The target is a YbaB/EbfC DNA-binding family protein from Virgisporangium aurantiacum.

Target sequence: MEKTVPDNRQELESIHAEYERTKAAIGGAQAGVLADSTTVTSKNRELSVTVDGRGELTGIAFRTRSYRTMSPTELATLLVDTIRAARRESLGKVAAAFESVLPAGLPLLDIMSGPIDVDTMMSDAVAKIMRERQRS

Starting minibinder sequence: MSRPSRGQIFYYLTALVLEGVPFERDKKSRNRRIQRVAQRIVERIRRRARQNPDPDDLEITPDELRSIQREAEEAA

Predicted starting complex, target first:
């Protein structure tokens, strides 16, 4: 009767300790990364935008006075492109931070950036790992 | 080489959800929100330029950015 009934107190304590370490590592990484800012300068260098780790726009700096001579359409397009670039870079930093404290093999960036139901992703990820362990 | 166990995967995903890690939902919806935010920023810049012709005073404060983004999310 192995591991289906908790008749090994050390095994249960080890699993619990690993869970607590993992939870603390995720919480610690989240706090630092979500507070971290990402600033991206537009391609024409006329402005920069800053986002936080949640992707919220927290700052805009106009590097020149060119916004006064740009059409509304030009300025809106420049803002959209620059905001998208800043959010993409920020998401990459968030994913990298969690990958540094999580085991390899998690499709973390796809999970964070995709329209996929989290419950579905959890089921798929578990099934994939079980198939890989059986093949090993 | 470390492969996550089934329990680790469950805990990692659950912890991410509970800690409020941002999950980008529908890319199309996100792009629409970004477009609305940009349009509102342009509107504010132009309105201020009309009301105060001193170009060196045109800034958008963090509080204004929060308000603009909240409005864009509500319009979705």

All structures and binding outcomes here are computational predictions, not measurements.

Problem: The first variant carries I34D and Q69I. In the starting binder, our initial reference, Ile34 rests against target Val80 and Ile83, while Gln69 touches target Leu57 and hydrogen-bonds to its backbone. What do the mutations do?

Solution: Predicted binding is about the same, so the reference stays. Asp34 forms a salt bridge with target Arg87, which binder Glu24 gives up, and Ile69 makes no lasting contact. New hydrogen bonds elsewhere may offset the losses.

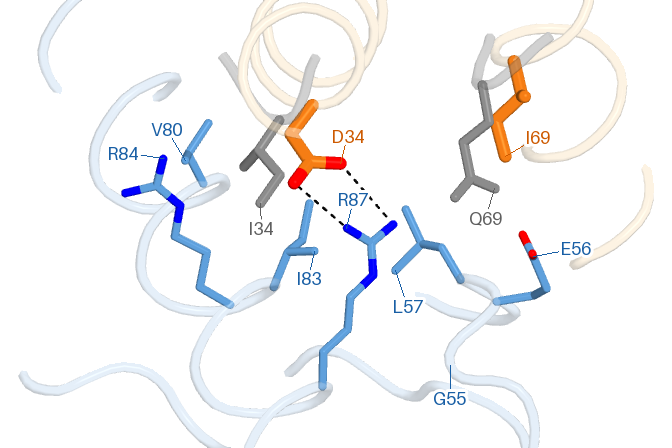
I34D and Q69I, with old side chains gray, new ones orange, and target residues, including Leu57, Val80, Ile83 and Arg87, blue. Throughout, dashed lines are the polar contacts of just the one model drawn; only those that persist from model to model count as bonds in the text.

Problem: Binder Glu24 forms a salt bridge with target Arg87 and a backbone hydrogen bond with Met112. Binder Ile45 touches target Phe62 and Tyr67. How do E24D and I45L fare?

Solution: The pair is predicted to be harmless but is not kept. The binder shifts and the shorter Asp24 loses both bonds, while Leu45 retains its partners. A new salt bridge from binder Arg3 to target Glu11 may compensate.

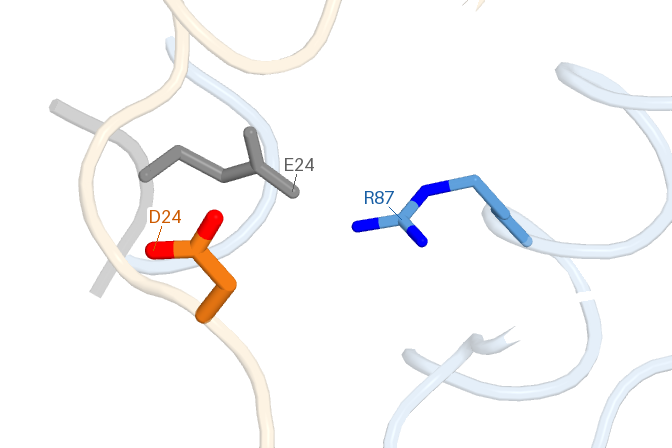
E24D beside target Arg87, with the old binder overlaid on the new pose.

Problem: Binder Arg25 has no persistent partner, whereas Leu65 lies across target Leu57, Thr58, Gly59 and Ile60. What follows from R25E and L65A?

Solution: Predicted stability hardly moves, and the reference stands. Glu25 also lacks a partner, and Ala65 reaches only target Leu57 and Thr58. A new backbone hydrogen bond between binder Leu58 and target Phe62 may make up the difference.

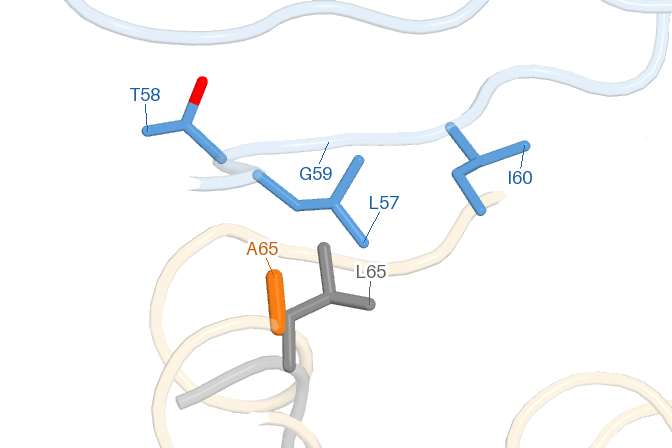
L65A against target Leu57, Thr58, Gly59 and Ile60.

Problem: Binder Leu16 meets target Ile26 and Phe98, and binder Ile41, in the second helix, meets target Ile60 and Leu79. What happens with L16Y and I41G?

Solution: The mutations are predicted to destabilize the complex greatly and are dropped. The binder cannot be placed reliably, so its contacts are unknown. Glycine removes a hydrophobic side chain and tends to loosen helices, while tyrosine adds bulk and polarity; either could be responsible.

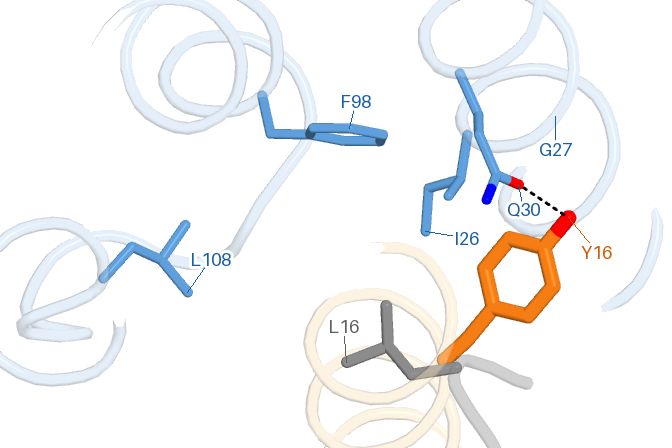
L16Y near target Ile26, Gln30 and Phe98.

Problem: In the binder's third helix, Pro62 grazes target Thr58 and Leu65 spans target Leu57 to Ile60. How do P62T and L65F affect binding?

Solution: This variant is predicted to bind more weakly and is set aside. Both positions keep their partners, but binder Gln69 no longer nestles against target Leu57. The aromatic ring may crowd this patch, though losing the proline could also matter.

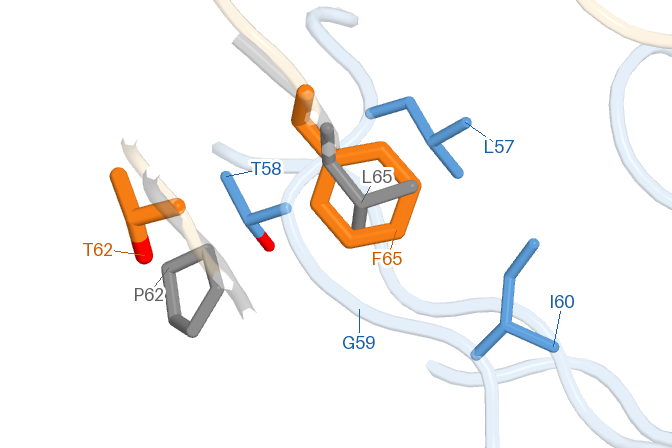
L65F and P62T along target Leu57 to Ile60.

Problem: Binder Asn31 lightly brushes target Arg84, and binder Val42 sits among target Pro72, Leu75 and Ala76. What do N31Y and V42L bring?

Solution: Much weaker binding is predicted, so neither is kept. Tyr31 gains contact with target Val80 and Arg84, while Leu42 loses target Ala76. Leucine may fit poorly between the helices, but these modest changes do not explain so large a drop.

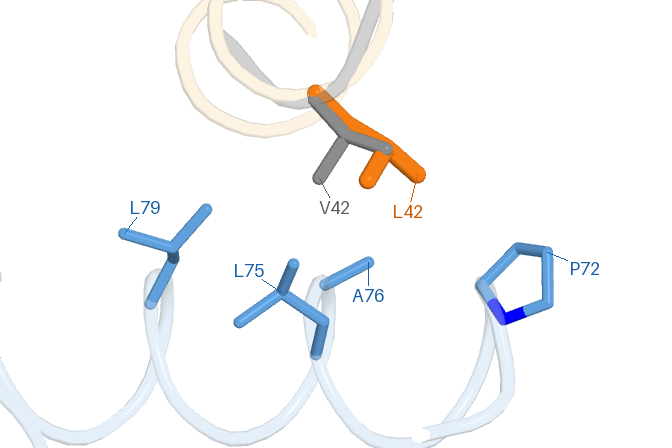
V42L among target Pro72, Leu75, Ala76 and Leu79.

Problem: Binder Tyr12 touches target Thr22, Leu102, Pro103 and Leu106, while binder Glu19 contacts target Ile26 and Gln30. What is the effect of Y12R and E19K?

Solution: They are predicted to be harmless, leaving the reference in place. Neither new residue holds a contact. The binder shifts, and its Arg3 and Arg6 form salt bridges with target Glu11 and Glu18, perhaps replacing the lost packing.

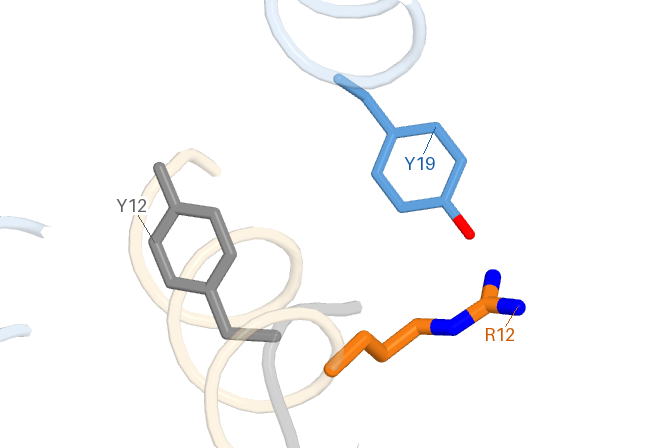
Y12R near target Tyr19, with the old binder overlaid on the new pose.

Problem: Binder Tyr11 leans on target Tyr19, and the binder's loop residue Pro22 touches target Leu34 and Arg54. How does a variant with Y11H and P22Y compare?

Solution: The pair is predicted to be harmful and is discarded. Tyr22 reaches a broad patch including target Val33, Leu91 and Val94, with hydrogen bonds to Gly53 and Ser90. However, His11 only skims target Met121, and the pose shifts. Accommodating the new ring may unsettle the binder's first helix.

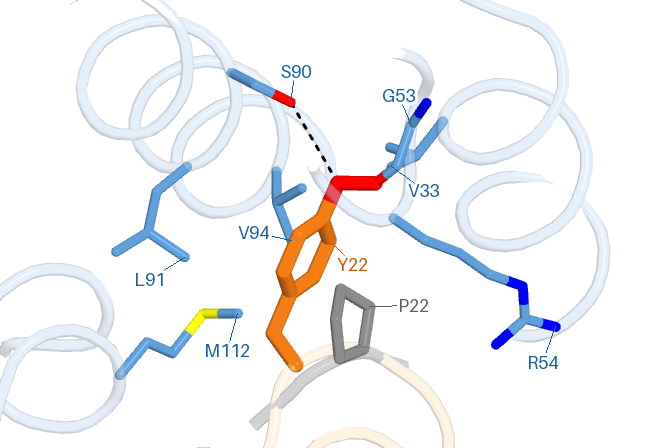
P22Y among target Val33, Gly53, Ser90, Leu91 and Val94.

Problem: Binder Leu16 contacts target Ile26 and Phe98, and binder Gln69 hydrogen-bonds to target Leu57. What results from L16F and Q69R?

Solution: The variant is predicted to bind far more weakly and is rejected. Arg69 keeps the hydrogen bond and adds a salt bridge to target Glu56, but Phe16 loses target Phe98 as the binder moves. Both aromatic replacements of Leu16 accompany large losses, suggesting limited room, although neither is tested alone.

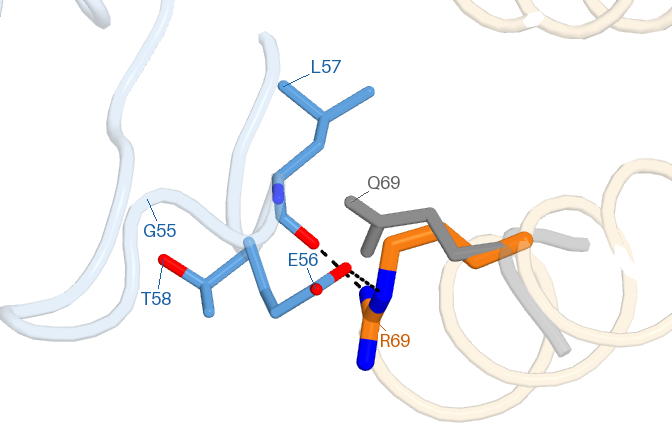
Q69R beside target Glu56 and Leu57.

Problem: In the binder's second helix, Val37 just reaches target Leu57, and Ile41 presses against target Ile60 and Leu79. What do V37I and I41L do?

Solution: Together they are predicted to stabilize the complex, and this variant becomes the reference. Ile37 lightly contacts target Leu57 and Ile83, while Leu41 retains target Leu79. Binder Ile45 gains target Leu75, and binder Ile60 meets target Ile60. Subtle reshaping probably lets these hydrophobic surfaces settle together.

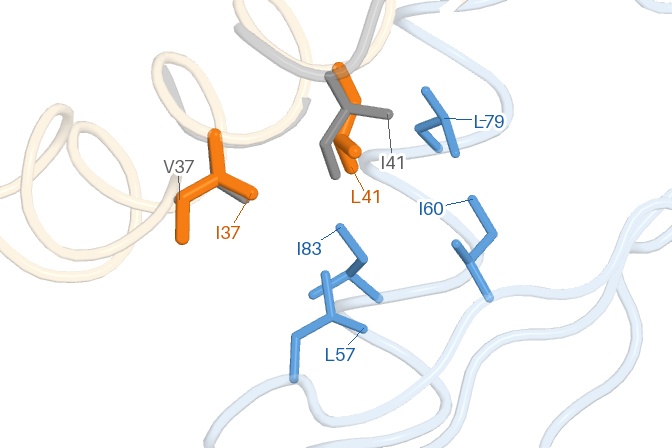
I41L and V37I with target Leu57, Ile60, Leu79 and Ile83.

Problem: Binder Tyr12 now hydrogen-bonds to target Glu18 and touches Thr22, Leu102 and Pro103. Binder Arg46 lies against target Pro72. How do Y12T and R46I fare?

Solution: Predicted binding is essentially unchanged, and neither is adopted. Thr12 touches target Leu102 and Leu106, and Ile46 keeps target Pro72. As with Y12R, the tyrosine appears dispensable.

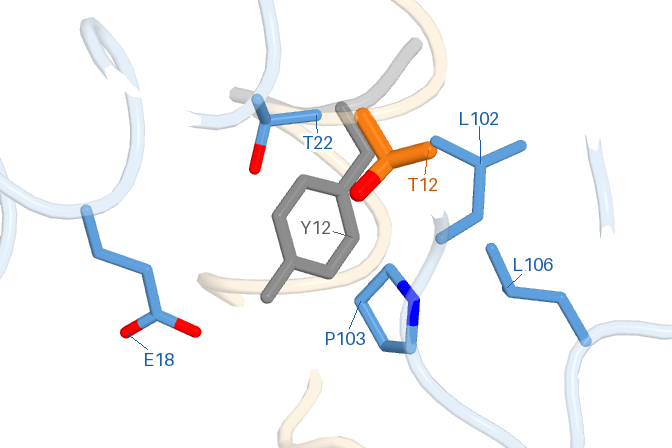
Y12T near target Glu18, Thr22, Leu102, Pro103 and Leu106.

Problem: Binder Arg30 lies against the likewise positive target Arg87, and the binder's loop residue Pro55 touches target Arg65. What follows from R30Q and P55A?

Solution: The variant is predicted to bind more tightly and takes over as the reference. Gln30 hydrogen-bonds to target Arg87, and Ala55 makes backbone hydrogen bonds with target Arg65, Tyr67 and Arg68. Relief of charge repulsion may help, as may a more flexible loop with the backbone NH that proline lacks; their contributions cannot be separated.

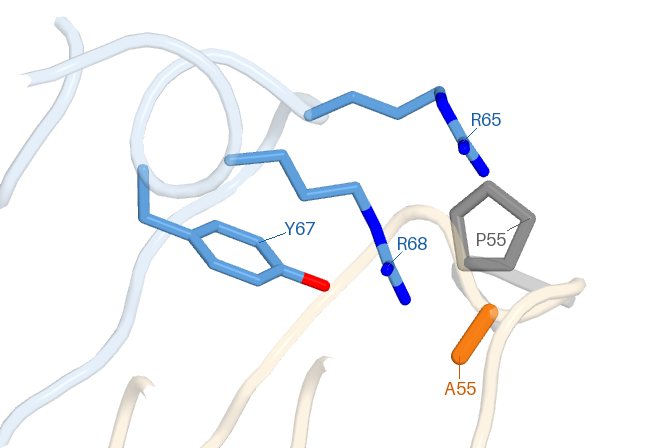
P55A beside target Arg65, Tyr67 and Arg68.

Problem: Binder Phe10 now covers target Ala125, Val126 and Ile129, and binder Thr14 touches target Tyr19. What happens with F10L and T14Q?

Solution: The mutations are predicted to be harmless, and the reference holds. Leu10 keeps only target Ile129, and Gln14 grazes target Met122. The lost packing may contribute little.

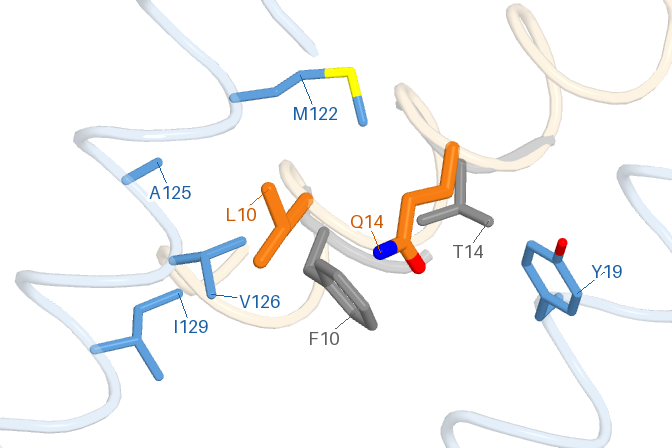
F10L and T14Q with target Tyr19, Met122, Ala125, Val126 and Ile129.

Problem: Binder Arg6 sits against target Lys128, another positive residue, while binder Thr14 meets target Tyr19. How does R6L with T14Q compare?

Solution: No real change in binding is predicted, so neither carries forward. Leu6 touches target Lys128 and Ile129, and Gln14 makes only glancing contacts. Binder Phe10 loses target Ala125 and Ile129, possibly cancelling any benefit from removing the repulsion.

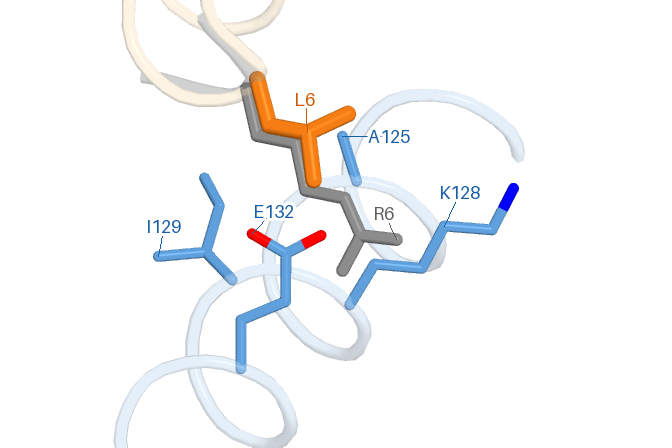
R6L near target Ala125, Lys128 and Ile129.

Problem: Binder Pro4 rests on target Pro103, and binder Thr14 on target Tyr19. What do P4L and T14Q change?

Solution: The complex is predicted to be about as stable, and the reference remains. Leu4 adds target Leu106, Gln14 switches to target Met122, and binder Phe10 loses target Ile129. This looks like an even trade.

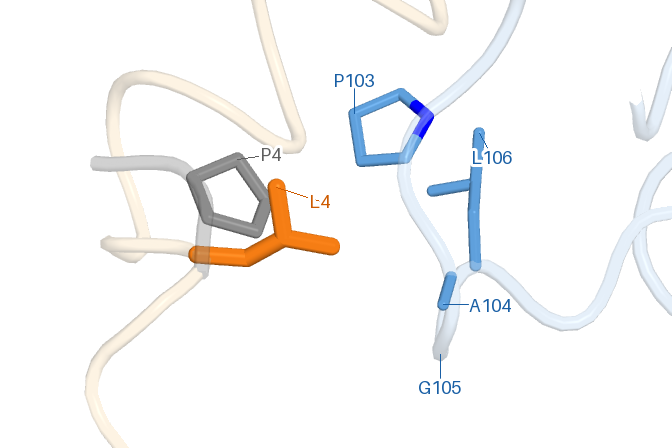
P4L beside target Pro103 to Leu106.

Problem: Binder Thr14 touches target Tyr19, and binder Gln30 hydrogen-bonds to target Arg87. What is the effect of T14Q and Q30E?

Solution: This pair is predicted to be neutral and is not retained. Gln14 keeps target Tyr19, and Glu30 forms a salt bridge with target Arg87. The cost of stripping water from a charged group may leave it no advantage over glutamine.

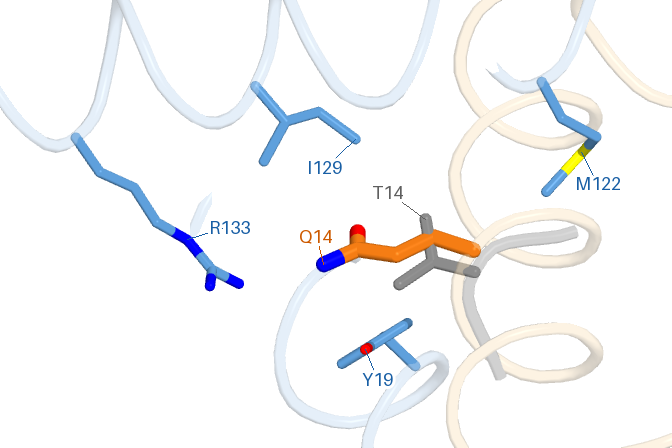
T14Q near target Tyr19 and Met122.

Problem: Binder Val17 has no regular target contact, and binder Ala38 faintly touches target Ala76, Leu79 and Val80. How do V17I and A38L affect the complex?

Solution: They are predicted to destabilize it severely and are dropped. Ile17 reaches target Ile26 and Phe98, while Leu38 presses into alanine's former neighbours plus target Ala125 and Ile129. The pose shifts, and binder Tyr11 loses target Ile15 and Tyr19. Leucine may act as a wedge, though V17I could contribute.

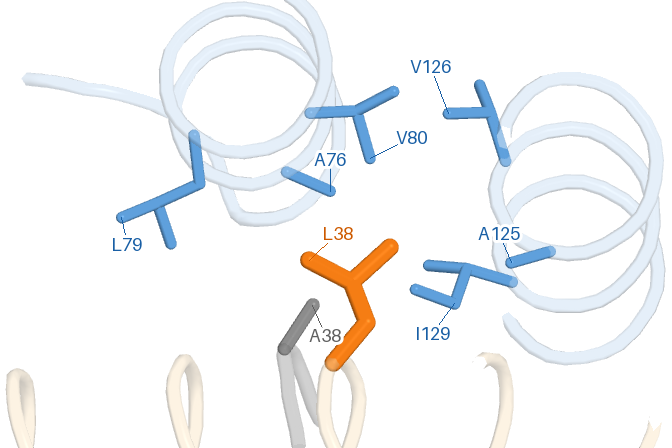
A38L among target Ala76, Leu79, Val80, Ala125 and Ile129.

The best design overall carries R30Q, V37I, I41L and P55A: MSRPSRGQIFYYLTALVLEGVPFERDKKSQNRRIQRIAQRLVERIRRRARQNPDADDLEITPDELRSIQREAEEAA

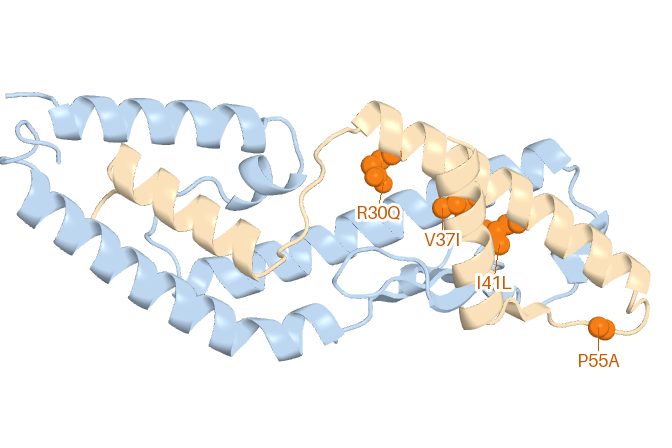
The final complex, with the target pale blue, the binder pale orange and side chains that differ from the start as orange spheres.

The predictions favor a closely fitted aliphatic face on the binder's second helix: Leu41 against target Ile60 and Leu79, Val42 against target Pro72, Leu75 and Ala76, and Ile45 against target Tyr67 and Leu75, with Ile37 and a small Ala38 alongside. They also favor leucine at binder positions 16, by target Ile26, and 65, across target Leu57 to Ile60.

Among polar contacts, they favor glutamine or glutamate at binder position 30, facing target Arg87, and a loop around binder Ala55 able to form backbone hydrogen bonds with target Arg65, Tyr67 and Arg68. Binder Leu58 and Ile60 add backbone pairing with the target's strand, while binder positions 4, 6, 10, 12 and 14 tolerate the replacements tried.

The predictions argue against aromatics at binder positions 16, 22, 31 and 65, leucine at 38 or 42, glycine at 41 and arginine at 30. Each warning is tentative because the mutations come in pairs, but added bulk repeatedly accompanies weaker predicted binding, even when it creates new contacts.